Scientist: How does a nanobody grip a mostly helical surface where charged side chains sit right beside nonpolar ones? That is the problem posed by this site on the IprA winged helix-turn-helix domain-containing protein from Serratia.

The target sequence is: MDYQIMAAEITLTPLKKNAPALFTQDDKPTEHILALQHALTPFGKKCSFPAGKKIRLFHNGIRHWFLLQSGEMSACRDSDGLKIANFREPSLAGIAETFYPKELLFFLAESPVELLMYQESDVLETLARENLWQSLVYIQAYIIQTLSIRDKLLSGNDTYEIVCNHLHMLMNEKEAFRLSTTVPRYIQQRTQLSRSGIMKILSDLRKGDYITIEKGILYAVNRLPKRY

The starting nanobody, numbered sequentially rather than by an antibody scheme, is: QVQLVESGGGLVQAGASLRLSCAASGSISSIRILSMGWYRQAPGKQRELVAAIFPRIGIINYADSVKGRFTISRDRAKNMVYLQMNSLKPEDTAVYYCNFVYISRGEIEESWGQGTQVTVSS

Colleague: Every structure and outcome here comes from computation, with no affinity measured. Initially, the binder's Arg32 and Arg56 form salt bridges with target Glu31, while its Leu34, Phe54, Ile57 and Ile59 cover the target helix from Thr30 to His38. Each step is compared with the baseline, the best design so far.

Scientist: Does replacing Arg32 with Asn in CDR1 make a weaker or stronger partner?

Colleague: Neither, by prediction, so the baseline stays. Arginine hydrogen-bonds to the backbone of target Asp26 and Lys28 and pairs with Glu31; neutral asparagine bonds only to Asp26. The pose shifts, and new packing by binder Ile103 and Ile108 may offset the losses.

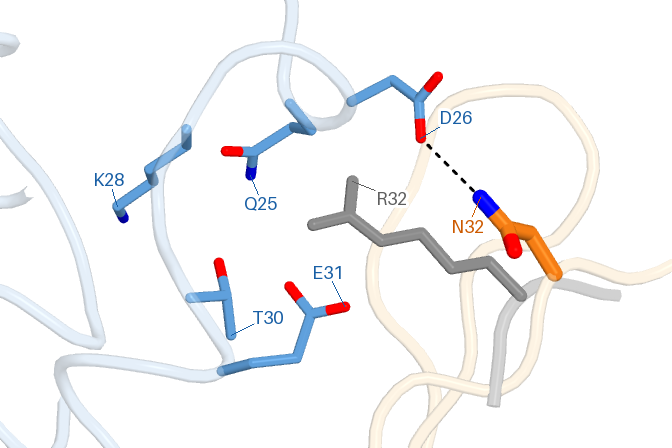
Arg32 to Asn near target Asp26, Lys28 and Glu31, with the old side chain gray, the new one orange and target residues blue. Only one of the repeated predictions is pictured each time, with dashes for its possible hydrogen bonds; the description keeps to bonds found in a majority of the models.

Scientist: What affinity change is expected from binder Leu34 to Tyr, together with Glu107 to Asp in CDR3?

Colleague: A decrease, so neither is kept. Tyrosine meets the same target residues as leucine, Thr30, Glu31 and Leu34, but the pose moves and binder Arg32 loses its bond to Lys28. Position 107 has no steady contact either way. The ring may be too bulky, though the replacements cannot be separated.

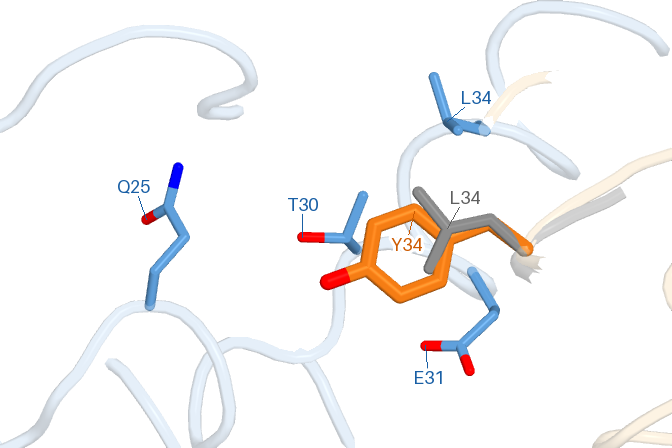
Leu34 to Tyr beside target Thr30, Glu31 and Leu34.

Scientist: Is the binder improved by changing its Leu34 to Ile?

Colleague: The predictions say so, and this becomes the baseline. Isoleucine still rests against target Thr30 and Glu31 but drops the contact with target Leu34. Its earlier branch point may fit better, though the contacts don't explain the gain.

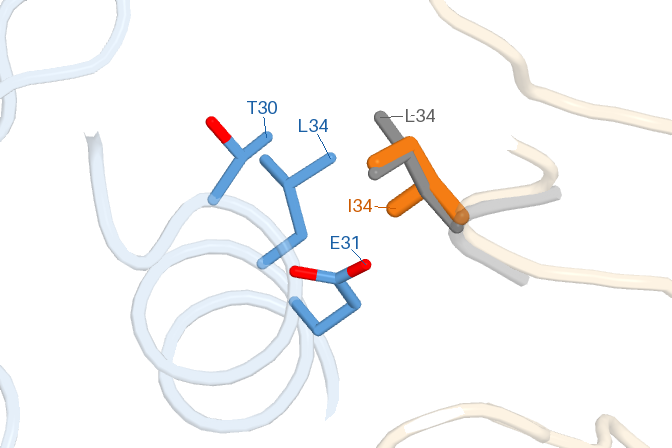
Leu34 to Ile beside target Thr30, Glu31 and Leu34.

Scientist: Is Phe54 to Ile, in CDR2, tighter or looser than that baseline?

Colleague: Tighter, as modelled, and it carries forward. Isoleucine preserves the ring's contacts with target Glu31, Leu34, Ala35 and His38. Binder Ala52 now reaches His38, and binder Val101 reaches target Leu34, suggesting that the smaller side chain lets its neighbours settle closer.

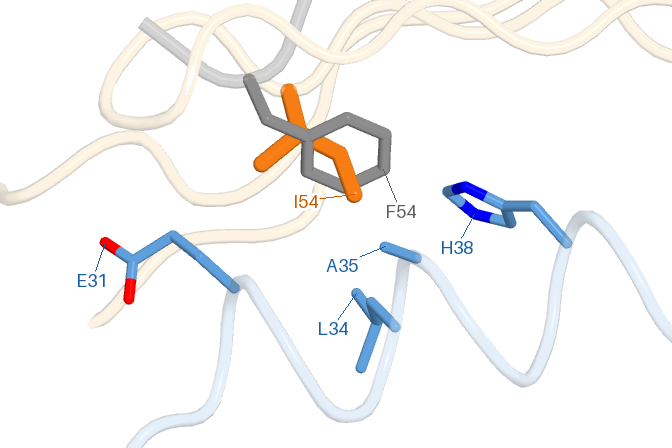
Phe54 to Ile against target Glu31, Leu34, Ala35 and His38.

Scientist: Is the effect of Ile57 to His, also in CDR2, positive, negative or null?

Colleague: Strongly negative in the prediction, so Ile57 stays. Isoleucine lies against target Glu31 and His32, whereas histidine yields no reliable placement of the binder. A polar ring may substitute poorly for that nonpolar packing.

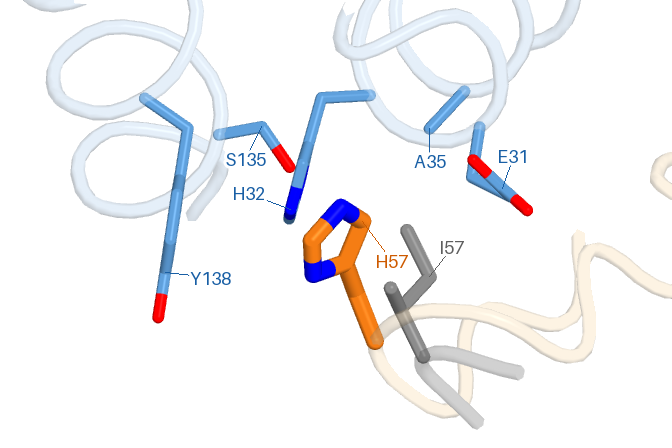
Ile57 to His, laid onto the earlier pose, near target Glu31, His32 and Ala35.

Scientist: Does binding get worse or better with nearby Ile59 to Leu?

Colleague: Much worse, by computation, and it is dropped. Isoleucine touches target Ala35, but leucine meets Tyr3 instead. Binder Ala52 leaves His38, and framework Lys67 loses its salt bridge to target Glu130. The side chains are isomers, so shape probably matters here.

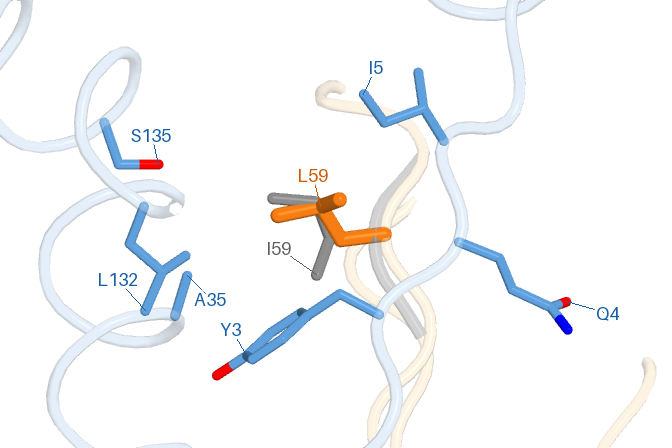
Ile59 to Leu near target Tyr3 and Ala35, with the old binder laid onto the new pose.

Scientist: Does Val101 to Gly in CDR3 give a weaker or stronger partner?

Colleague: A weaker one is predicted, so valine remains. It packs against target Leu34, while glycine makes no lasting contact, and binder Ile34 also loses Thr30. Removing the side chain may leave a gap and loosen the loop.

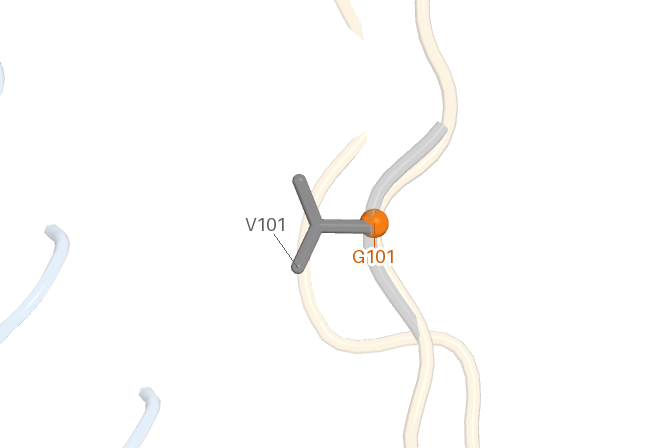
Val101 to Gly, with the old binder laid onto the new pose and no target residue close enough to draw.

Scientist: What should happen to affinity with Gly106 to Ile, further along CDR3?

Colleague: A large decrease is expected, and it is discarded. Glycine only grazes target Gln25, Asp26 and Arg88; isoleucine grazes just Gln25. Such faint contacts don't explain the drop, but branching next to the backbone might strain the loop.

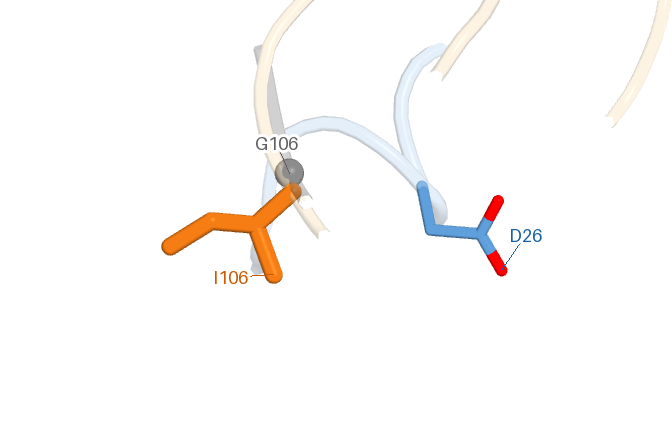
Gly106 to Ile near target Asp26.

Scientist: Does Ser35 to Thr in CDR1 improve the binder?

Colleague: No, predicted binding worsens sharply, so serine stays. It just brushes target Leu34 and His38. Threonine presses against both, but binder Ile54 loses them and Ala52 loses His38. The extra methyl group seems to prop the surfaces apart.

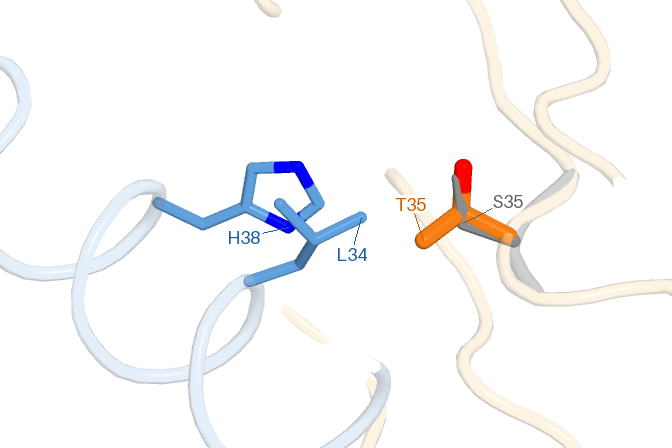
Ser35 to Thr beside target Leu34 and His38, with the old binder laid onto the new pose.

Scientist: Is binder Ile34 to Thr tighter or looser than the baseline?

Colleague: Looser in the model, and not retained. In this baseline, isoleucine reaches target Leu34 as well as Thr30 and Glu31. Threonine misses target Leu34, although binder Ile108 picks up Glu89. A shorter, more polar side chain probably covers this patch less well.

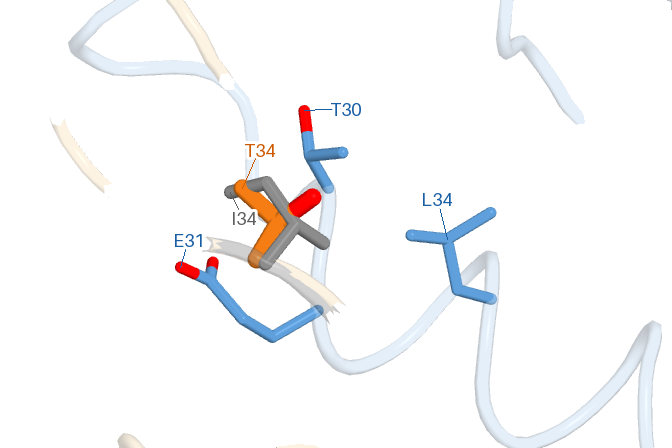
Ile34 to Thr beside target Thr30, Glu31 and Leu34.

Scientist: And the effect of Ser35 to Val: positive, negative or null?

Colleague: The computed effect is strongly negative, leaving the baseline unchanged. Like threonine, valine packs against target Leu34 and His38 at the expense of binder Ala52 and Ile54, and a new salt bridge from binder Glu107 to target Lys174 doesn't compensate. With or without a hydroxyl, a branched side chain appears too large.

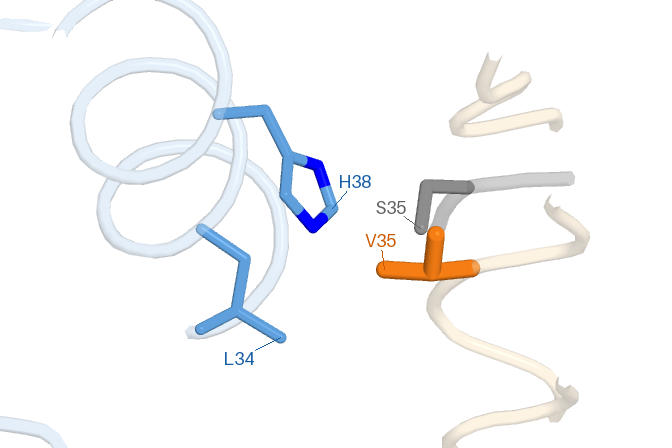
Ser35 to Val beside target Leu34 and His38.

Scientist: Is binding worse or better with Arg56 to Asp plus Ile59 to Leu, both in CDR2?

Colleague: Far worse, the predictions indicate, and both are set aside. Arg56 pairs with target Glu31 and Ile59 touches Ala35, but the variant finds no dependable pose. Aspartate could repel Glu31, yet Leu59 is already very damaging alone, so aspartate's share is unknown.

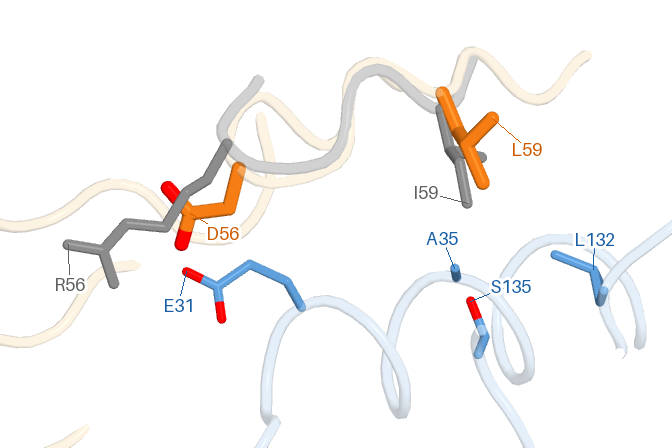
Arg56 to Asp and Ile59 to Leu, laid onto the earlier pose, near target Glu31 and Ala35.

Scientist: Do Gly106 to Asn and Glu107 to Asn together make a weaker or stronger partner?

Colleague: Weaker, as computed, so neither carries forward. Asn106 goes beyond glycine's light touch, hydrogen-bonding to target Gln25 and Arg88, and binder Arg32 gains a salt bridge to Asp26. However, Asn107 gives up the salt bridge that glutamate makes with Arg88 in this baseline. That loss may dominate, but neither replacement is isolated.

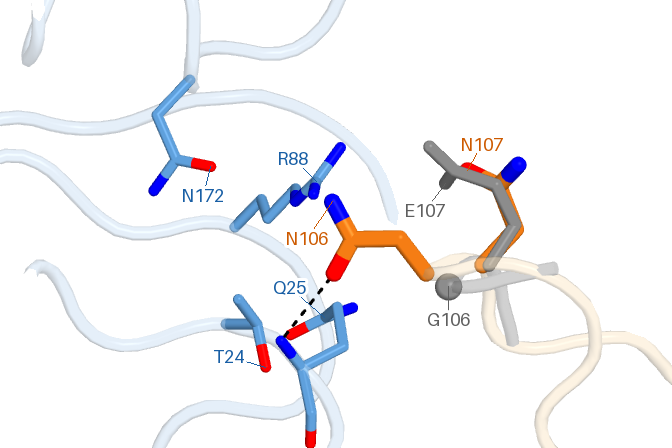
Gly106 to Asn and Glu107 to Asn near target Gln25 and Arg88, with the old binder laid onto the new pose.

Scientist: What affinity change is expected from returning binder Ile34 to Leu while changing Ile103 to Leu in CDR3?

Colleague: An increase, making this the baseline. Ile103 only skims target Gln25, Asp26 and Thr30, whereas Leu103 packs against Gln25 and Asp26. Binder position 34 keeps Thr30 and Glu31, though it and Val101 both lose target Leu34. The new CDR3 packing is a plausible cause, but the gain belongs to the pair.

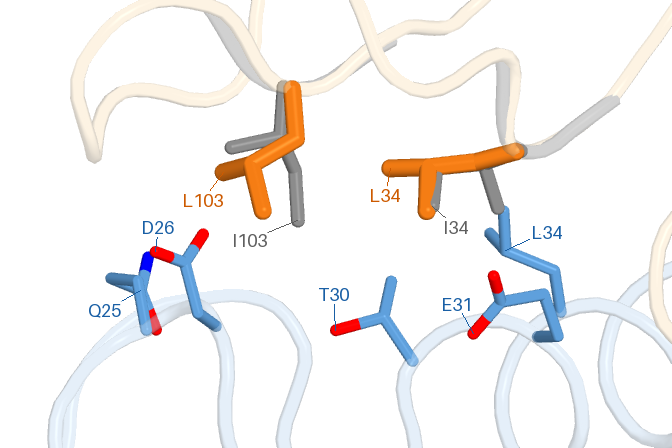
Ile34 to Leu and Ile103 to Leu near target Gln25, Asp26, Thr30, Glu31 and Leu34.

Scientist: Is the binder improved by Gly106 to Lys?

Colleague: Apparently not; predicted affinity is about the same, so glycine stays. Both make only glancing contact with target Gln25 and Arg88. Since long, flexible lysine is tolerated, size alone is unlikely to explain isoleucine's penalty here.

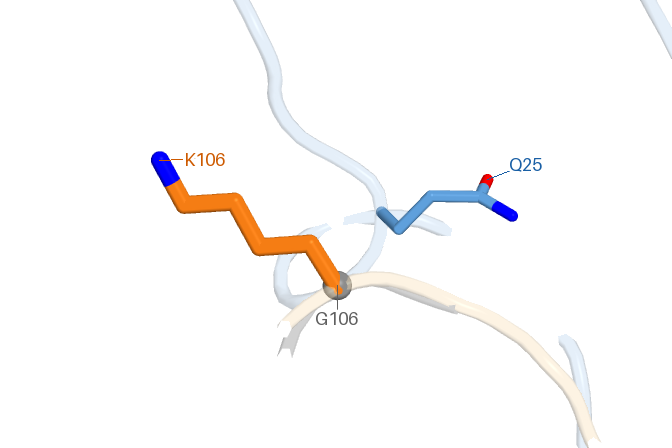
Gly106 to Lys near target Gln25.

Scientist: Which design comes out best overall?

Colleague: The one carrying Phe54 to Ile and Ile103 to Leu, with binder position 34 back at leucine. It has a confidently modelled interface and is predicted to bind far better than the start.

Its sequence is: QVQLVESGGGLVQAGASLRLSCAASGSISSIRILSMGWYRQAPGKQRELVAAIIPRIGIINYADSVKGRFTISRDRAKNMVYLQMNSLKPEDTAVYYCNFVYLSRGEIEESWGQGTQVTVSS

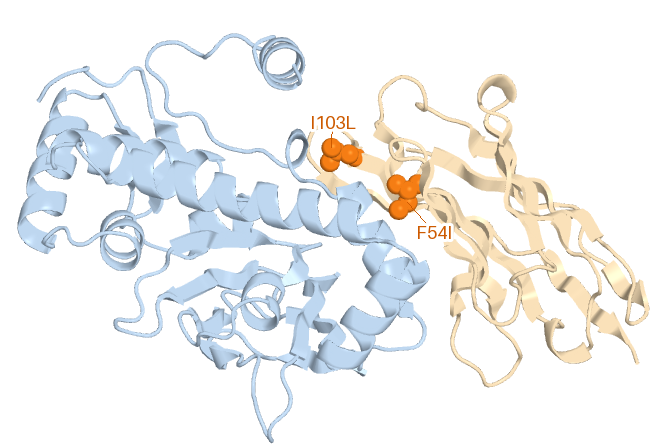
The final complex, with the target pale blue, the binder pale orange and side chains that differ from the start as orange spheres.

Scientist: So what does this target want from a binder?

Colleague: The predictions favor closely fitted aliphatic side chains along the target helix from Thr30 to His38: leucine or isoleucine at binder position 34, and isoleucine at 54, 57 and 59. They also favor a small serine at 35, valine over glycine at 101 and, alongside Leu34, leucine at 103 against target Gln25 and Asp26.

Charged pairs accompany that packing: binder Arg32 and Arg56 with target Glu31, Lys67 with Glu130, and Glu107 with Arg88. Their individual worth is less certain, and position 32 accepts asparagine.

The computed results argue most strongly against threonine or valine at binder position 35, histidine at 57, leucine at 59 and isoleucine at 106, and also against threonine at 34. Above all, they disfavor adding a contact that displaces the packing around it.